Mutations in a minibinder against a C40 family peptidase

The target is a C40 family peptidase from Hyphomicrobiales, possibly a single domain of the protein.

Target sequence: MTHWSGAYVGLPWRAGGRDAQGCDCWGLVRLIYQDVAKIALDPLNGLYVTAEEREDIAAIVAGEMAHGPWFPIEPGAECELDVLLFRCLGLQSHVGVVAGRGLMLHATAGQTSCIERYQDGRWRPRLSGIFRHRDAR

Starting binder sequence: SEEEEELKDDAVELLYEQIDKHGLKSAEEIKEKMEEILKSGKSTDAKYAKFVLKQLEDLGGETAEEIVEKIKKIN

The two are predicted to dock like this:
């Protein structure tokens, strides 16, 4: 039996992308939530695509986590589909999806989407928050 | 050190983002974009742009792909 995350490994990167032919970090989260959780997330794509500064992107992410359908989860209590927020380029501007067993699925520029560890290695010190969607199970 | 490795990793991330966003193909285009980021003044990206410009000067390279790969290999 193949875990759902396998279908989302190897997707090409595209800034502002929101589908399997190209997605960025939020685009990947949104695609997974649409397909796996059956939840339509705010696209944010108009703002992400037009944002010219990393501070603007970080503010968009912070606003989504503070005023959207999310509530915070304590480290160690996260479950599959919870959203991880990371420091990237000095700001809390990168997101990934918990795939279970200390693994996340995420997309970064320059490579295809992949599964990585977040409880150790290079991503552990960058972890800034964990969030669960109010409608997720 | 961890600080130097994080700086390098973030600089590579900035490069990939700018290359994708602006279709950068050459070292000259990368140089111009990094100089533009430095001139913006208040960007948190200034230190990563400085790092990239230093590496362009030290390592050379002609294409965006070559530059990224050279930087990734710094120890």
């Amino acid at each position: 039996m193949t875990h759902w995350s396998g279908a989302y490994v190897g997707l090409p990167w595209r800034a502002g992308g929101r589908d399997a032919q190209g997605c960025d970090c939020w685009g990947l989260v949104r695609l997974i939530y649409q397909d796996v959780a059956k939840i339509a997330l705010d696209p944010l794509n108009g703002l992400y695509v037009t944002a010219e500064e990393r501070e603007d992107i970080a503010a968009i992410v912070a606003g989504e986590m503070a005023h959207g359908p999310w509530f915070p989860i304590e480290p160690g209590a996260e479950c599959e589909l919870d959203v991880l927020l990371f420091r990237c380029l000095g700001l809390q501007s990168h997101v990934g999806v918990v795939a279970g067993r200390g693994l996340m699925l995420h997309a970064t520029a320059g490579q295809t989407s992949c599964i990585e560890r977040y409880q150790d290695g290079r991503w552990r010190p960058r972890l800034s928050g964990i969030f669960r969607h109010r409608d997720a199970r | 050190s961890e600080e130097e490795e994080e700086l390098k990793d973030d600089a590579v991330e900035l490069l990939y983002e700018q290359i994708d966003k602006h279709g950068l193909k050459s070292a000259e285009e990368i140089k111009e974009k990094m100089e533009e980021i430095l001139k913006s003044g208040k960007s948190t990206d200034a230190k990563y742009a400085k790092f990239v410009l230093k590496q362009l000067e030290d390592l050379g390279g002609e294409t965006a792909e070559e530059i990224v790969e050279k930087i990734k290999k710094i120890n």

All structures and effects described here come from computation, and none has been confirmed by experiment.

If E13D/E17D/D45G is engineered into the starting binder, the target is predicted to find it a looser partner, and the starting design remains the incumbent. In that design, helix 1 places Glu13 against target Cys88 and Leu89, while Glu17 and, from helix 3, Asp45 form salt bridges with target Arg54. The variant shortens two acids and removes the third, which may cost reach, but it has no reliable modelled pose in which to check this.

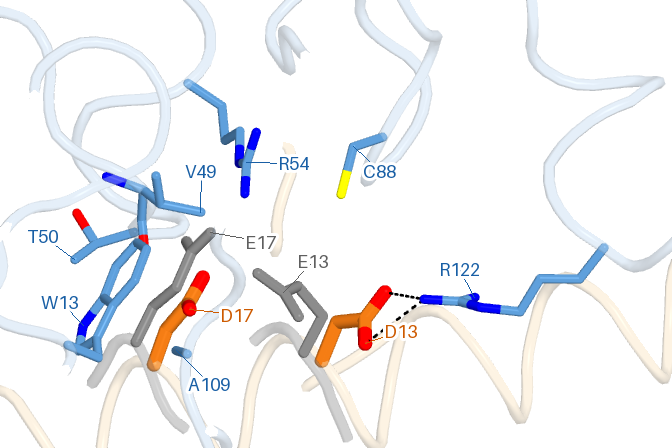
E17D and E13D near target Trp13, Arg54 and Cys88, with old side chains in gray, new ones in orange and target residues in blue. These views use one predicted model apiece and draw its polar contacts as dashes; the description keeps to bonds found in a majority of the models.

With L14S/Y16H, the binder is expected to bind about as tightly as the incumbent, and neither mutation is kept. Binder His16 lies against target Ala109 and Gly110 as the tyrosine does, and position 14 only grazes the target as either leucine or serine. Elsewhere, binder Glu13 gains a hydrogen bond to the backbone of target Ala109 and binder Glu17 meets target Trp13, while the bridge from binder Asp45 to target Arg54 disappears. These shifts may offset one another.

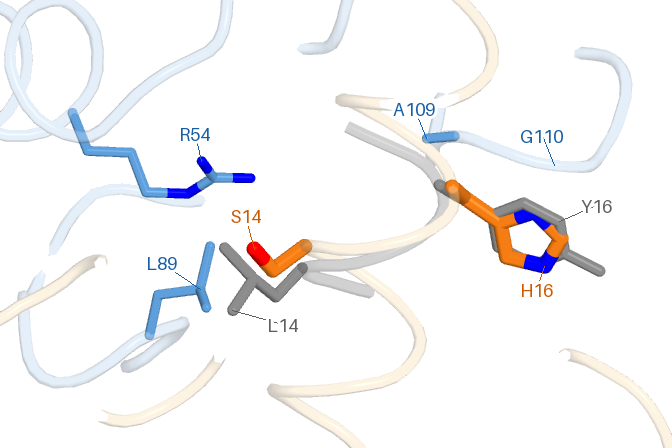
Y16H and L14S with target Arg54, Leu89, Ala109 and Gly110.

In the E6Y/Y16F/E17S variant, the predicted association is far weaker than in the incumbent. Binder Glu6 normally pairs with target Arg87 and rests against Arg126, and a tyrosine cannot supply its charge. Serine at 17 likewise gives up the bridge to target Arg54, while phenylalanine at 16 removes only a hydroxyl. Lost charge pairing is a plausible cause, although no dependable pose emerges and the three effects cannot be separated.

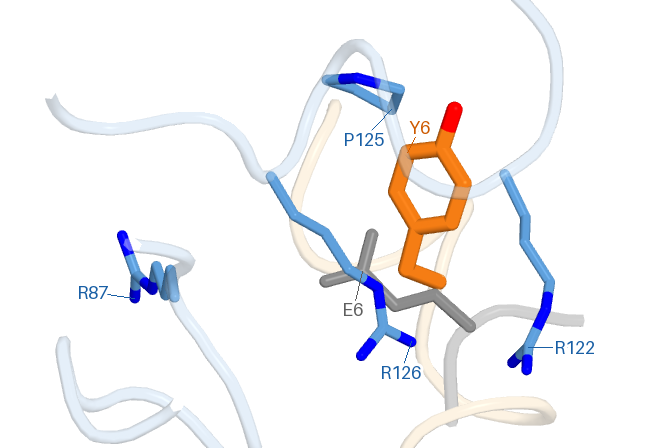
E6Y beside target Arg87, Arg122 and Arg126.

Given E13M/D20S, the target is predicted to find the binder a tighter partner, and this variant becomes the incumbent. Binder Met13 keeps the contact with target Cys88 and exchanges Leu89 for Trp123. A flexible, nonpolar side chain probably suits these sulfur-containing and aromatic neighbours better than a carboxylate does. Binder Ser20 leans on target Trp13, where the aspartate made a hydrogen bond. Either change could account for the gain.

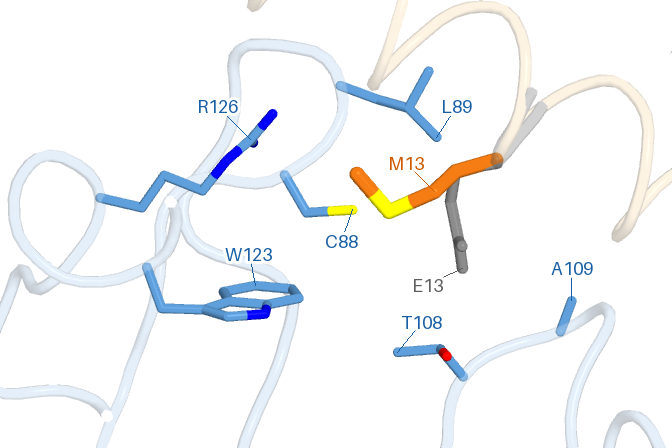
E13M among target Cys88, Leu89, Trp123 and Arg126.

With Y16N/T44H/D45L added, the binder is expected to bind more tightly still, and all three mutations are carried forward. Binder Asn16 covers target Ala109 and Gly110, so that contact needs no aromatic ring. On helix 3, His44 takes over the threonine's contacts with target Glu55 and Leu91. Binder Leu45 surrenders the bridge to target Arg54 and only brushes Glu52 and Leu89. Removing an acid near Glu52 may help, but the contacts offer no clear explanation.

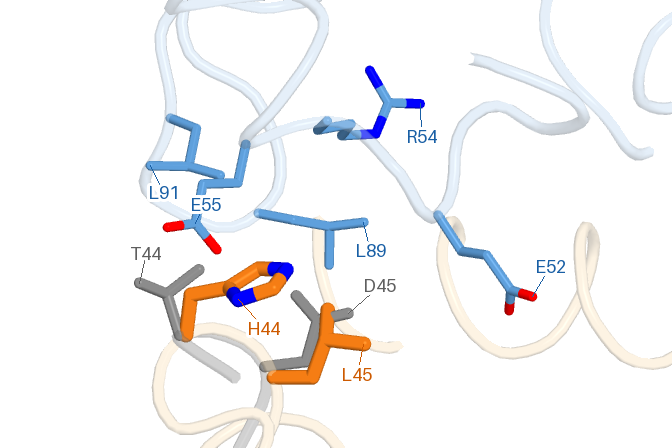
T44H and D45L with target Glu52, Arg54, Glu55, Leu89 and Leu91.

In the M13W/K21Y/L45K variant, modelled binding is much weaker than in the incumbent. The binder's new tryptophan reaches target His94, Thr108 and Trp123 as well as Cys88, and binder Lys45 donates a hydrogen bond to the backbone of target Ala51. Binder Tyr21 stays against target Ala15 and Thr50 but lacks the lysine's salt bridge to Glu52. That loss, crowding at 13 or a charge at 45 could each outweigh the added contacts.

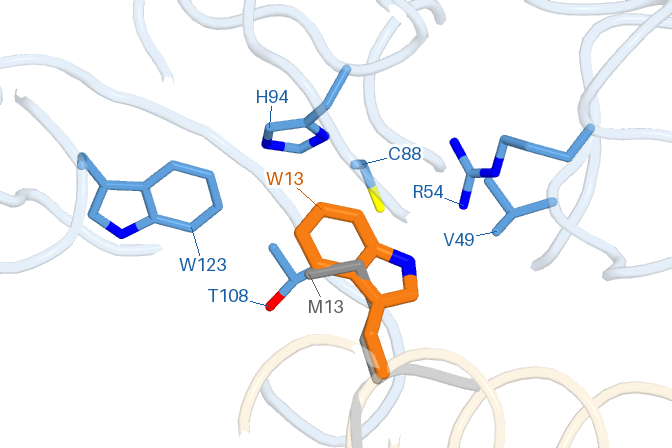
M13W among target Cys88, His94, Thr108 and Trp123.

If E4F/S20A/K42P is introduced, the target is predicted to hold the binder more tightly, and the variant takes over as incumbent. Binder Ala20 sits on target Trp13 as the serine does, presenting a methyl group well suited to an indole ring. In the binder loop before helix 3, Pro42 meets target Glu52, whereas the lysine has no lasting contact; proline may also stiffen that loop. Position 4 stays clear of the target with either residue, so its contribution is unknown.

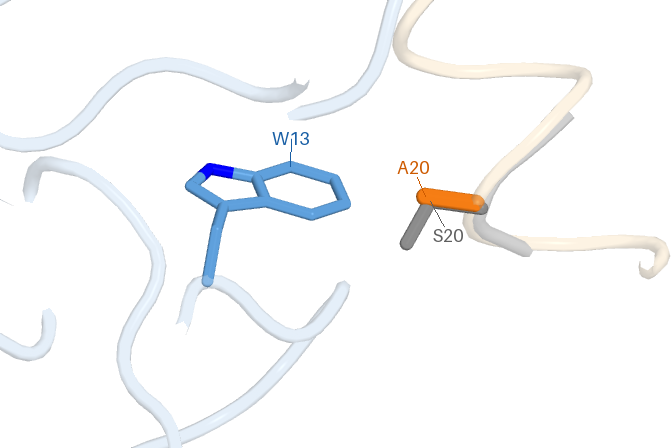
S20A next to target Trp13.

With E6M/K33H, the binder is expected to bind less tightly than the incumbent. Binder Met6 still lies along target Arg126 but cannot form the salt bridge with Arg87. His33, on binder helix 2, merely skims target Glu52, and binder Leu14 gains a contact with target Leu89. The likeliest reading is that nonpolar contact at position 6 does not replace a charge pair.

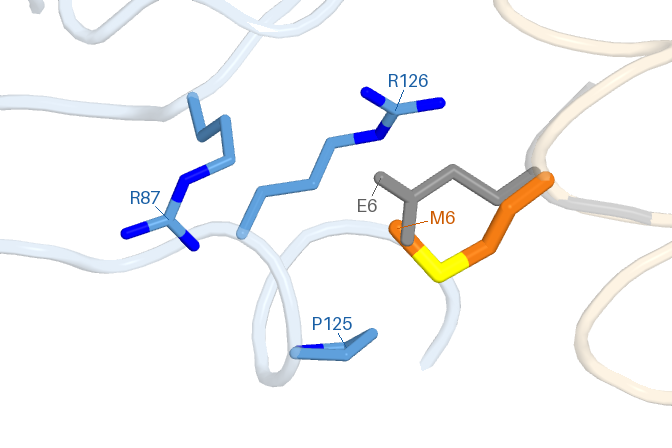
E6M beside target Arg87, Pro125 and Arg126.

In the D9N/N16I/H44D variant, the predicted interaction is far weaker, and the complex cannot be modelled with confidence. In the incumbent, binder Asp9 lies at the fringe of target Arg122 and Arg126, Asn16 covers target Ala109 and Gly110, and His44 rests on target Leu91. The mutations remove an acid near two arginines, put a branched side chain against a close-lying loop, and set a charge by a leucine and near target Glu55. Any of these could be unfavorable.

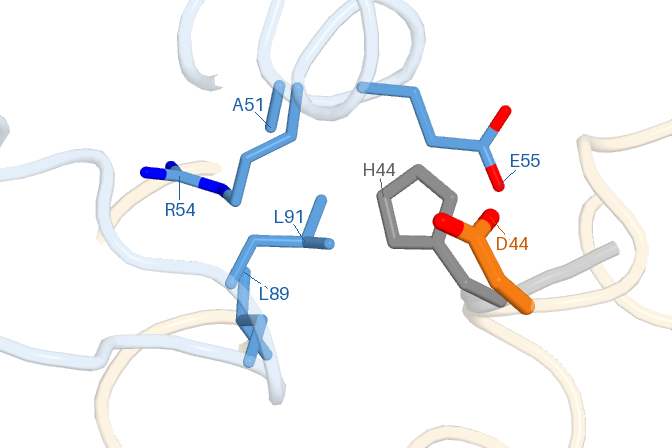
H44D with target Arg54, Glu55, Leu89 and Leu91.

If E17K/Q18W/L45F is built into the binder, the target is predicted to find it a much looser partner. The incumbent's Glu17 lies against target Trp13 and Ala109 and pairs with Arg54. Lysine keeps Ala109 and adds Leu89, but loses the other two and brings a positive charge toward the arginine. Binder Trp18 forfeits the glutamine's hydrogen bond to target Glu52, and binder Lys21 leaves target Ala15. Binder Phe45 touches target Leu89 as the leucine now does, so the damage probably lies on helix 1.

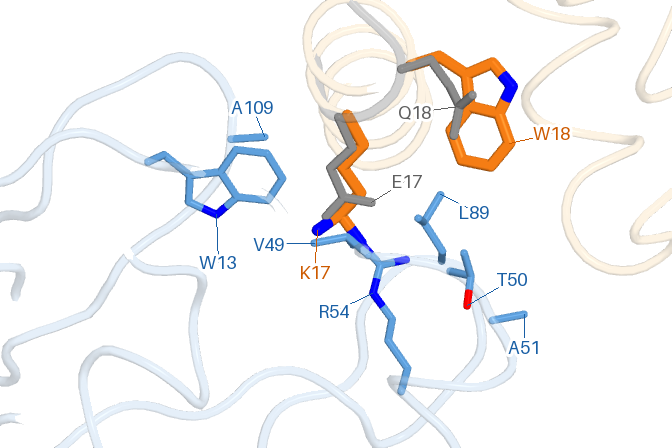
E17K and Q18W with target Trp13, Arg54, Leu89 and Ala109.

With E17D/H44Y/Y48V, the binder is expected to bind far less tightly. The incumbent's Tyr48 packs against target Leu89 and hydrogen-bonds to the backbone of Gly90; valine, short and without a hydroxyl, does neither. Binder Tyr44 shifts from target Leu91 to Leu89 and Gly90, evidently without making up the deficit. Binder Asp17 preserves the bridge to target Arg54 but no longer touches Trp13 or Ala109, and binder Lys21 again leaves target Ala15. Both helices thus lose contacts.

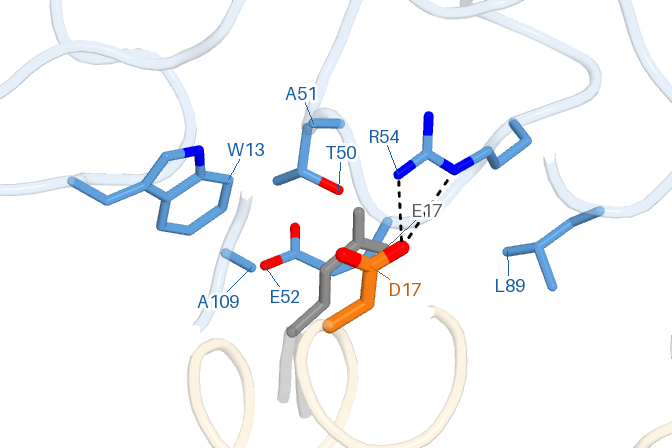
E17D with target Trp13, Arg54, Leu89 and Ala109.

In the E17L/G61P variant, the computed binding is about as strong as in the incumbent, which stays in place. Binder Leu17 retains the packing against target Trp13 and Ala109 with no salt bridge, and binder Met13 picks up target Trp123. Position 61, in a binder loop, makes no lasting contact as glycine or proline. This suggests that the bridge to target Arg54 is dispensable when a nonpolar side chain fills the site.

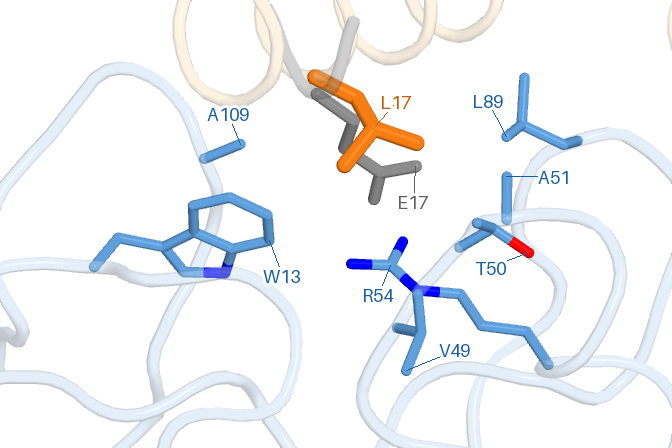
E17L with target Trp13, Arg54, Leu89 and Ala109.

Given E6Q/E17D/L45Y, the target is predicted to find the binder a looser partner. Binder Gln6 touches target Pro125 and makes a backbone hydrogen bond with Arg126, but loses the bridge to Arg87. Binder Asp17 again keeps target Arg54 at the expense of Trp13 and Ala109. Binder Tyr45 adds a hydrogen bond to the backbone of target Glu52, and binder Asp9 pairs with target Arg122. These gains apparently fall short, as binder Ala20 and Lys21 also lose packing and Tyr48 loses its bond to target Gly90.

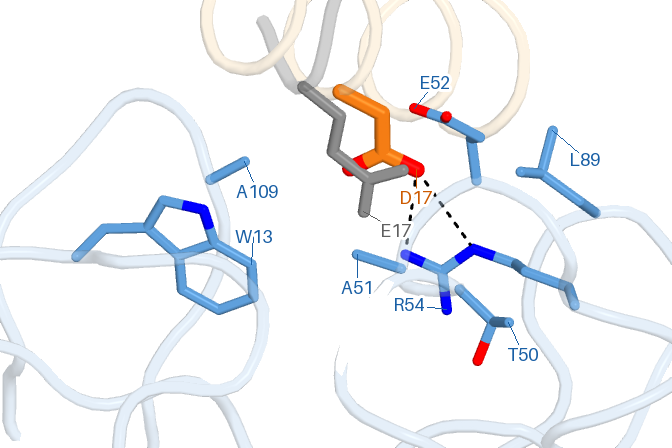
E17D with target Trp13, Glu52, Arg54 and Ala109.

With E6Q/L45M, the binder is expected to bind less tightly. Binder Gln6 again has a backbone hydrogen bond with target Arg126 and no bridge to Arg87, while binder Met45 moves from target Leu89 to Ala51. Binder His44 gains a hydrogen bond to target Glu55, but Tyr48 loses its bond to target Gly90, and Glu17 and Lys21 lose packing. Since glutamine nearly matches glutamate in shape, the result points to a need for charge at position 6, though L45M may share the cost.

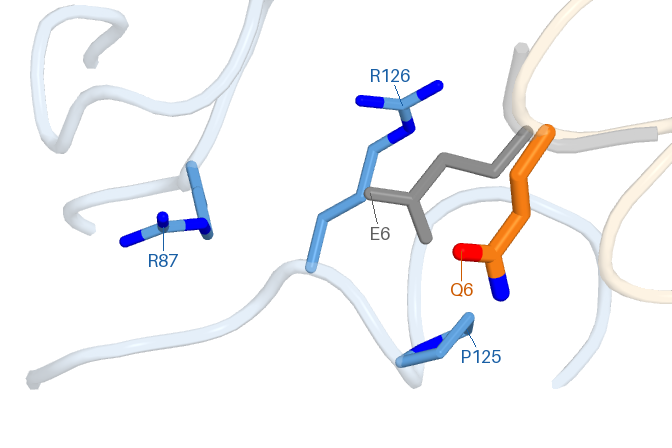
E6Q beside target Arg87, Pro125 and Arg126.

In the D9E/E17R/A20V variant, predicted binding is far weaker despite two new salt bridges, from binder Glu9 to target Arg126 and from binder Arg17 to target Glu52. The arginine abandons target Trp13, Ala109 and Arg54, and the bulkier binder Val20 only grazes target Trp13 and Gly110. Binder Asn16 and Lys21 lose packing too. This stretch of helix 1 seems to lift away, a loss that charge pairs do not repay.

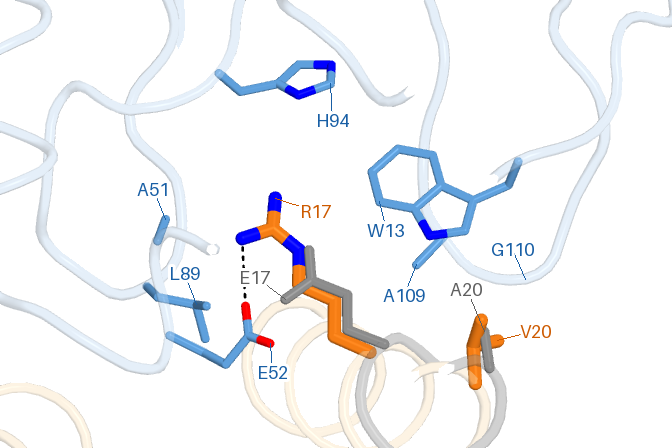
E17R and A20V with target Trp13, Glu52, Ala109 and Gly110.

If E17L/I19M is engineered into the binder, the target is predicted to find it an essentially unchanged partner, and the incumbent is retained. Binder Leu17 once more lies on target Trp13 and Ala109, here touching Glu53 too, while position 19 stays out of contact. Binder Met13 and Lys21 gain target Trp123 and Trp13 respectively, and Asn16 loses target Ala109. Leucine again appears an even trade for glutamate.

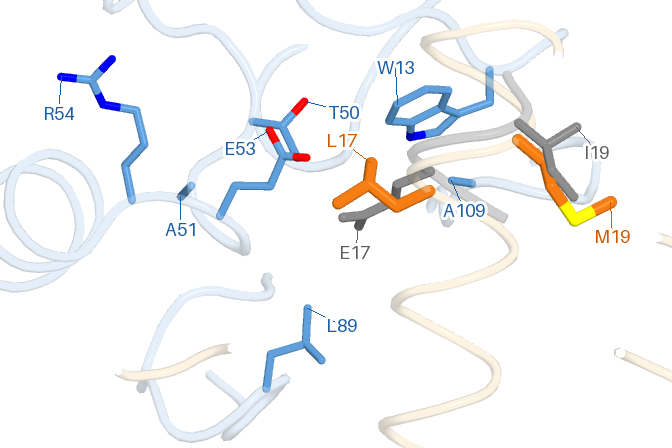
E17L and I19M with target Trp13, Glu53, Arg54 and Ala109.

With D10Y/A20T, the binder is expected to bind much less tightly, and no trustworthy pose is found. The incumbent's Asp10 packs against target Leu89, hydrogen-bonds to its backbone and forms a salt bridge with Arg126. A bulky, neutral tyrosine is unlikely to reproduce that arrangement. Threonine at 20 is branched like valine and may also fit poorly against target Trp13.

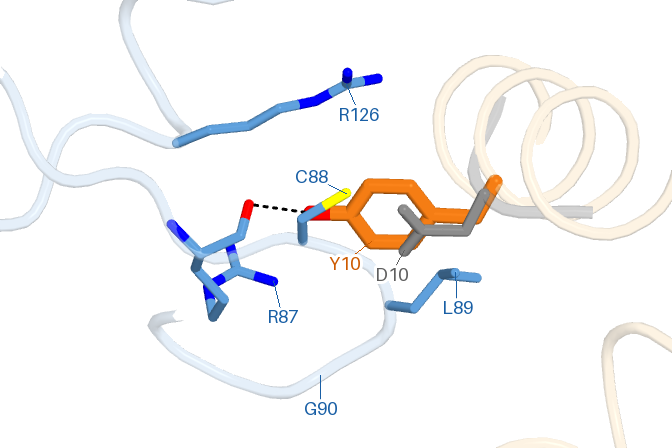
D10Y among target Arg87, Leu89, Gly90 and Arg126.

The best design overall is the incumbent established by E4F/S20A/K42P. It differs from the start by E4F/E13M/Y16N/D20A/K42P/T44H/D45L and is predicted to bind far more tightly, with a confidently modelled interface.

Final binder sequence: SEEFEELKDDAVMLLNEQIAKHGLKSAEEIKEKMEEILKSGPSHLAKYAKFVLKQLEDLGGETAEEIVEKIKKIN

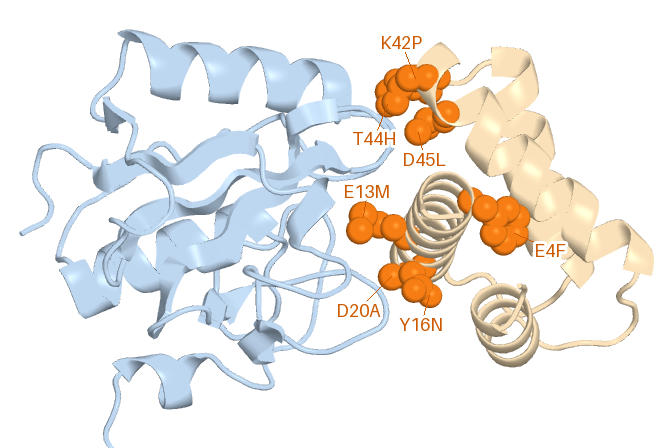
The whole final complex, with the target in pale blue, the binder in pale orange and side chains that differ from the start as orange spheres.

The predictions favor a binder whose helix 1 offers two acids to the target's basic patch: Glu6 for Arg87, and Asp10 for Arg126 and the backbone of Leu89. Further along, they favor methionine at 13 against target Cys88, asparagine at 16 over Ala109 and Gly110, and a small residue at 20 against Trp13. Position 17 accepts glutamate or leucine, both of which cover target Trp13 and Ala109. Binder Gln18, Lys21 and Pro42 surround target Glu52. On helix 3, His44 meets target Leu91, Leu45 meets Leu89, and Tyr48 both packs on Leu89 and bonds to the backbone of Gly90.

The predictions disfavor variants that remove the acid at 6 or 10, put tryptophan at 13, place a short polar or basic residue at 17, introduce branching at 20, or give up Gln18, Lys21 or Tyr48. Each of these changes is seen only alongside others, so the individual preferences remain inferences. Across the series, extra contacts and salt bridges do not improve predicted binding when the close fit of the two helices is lost.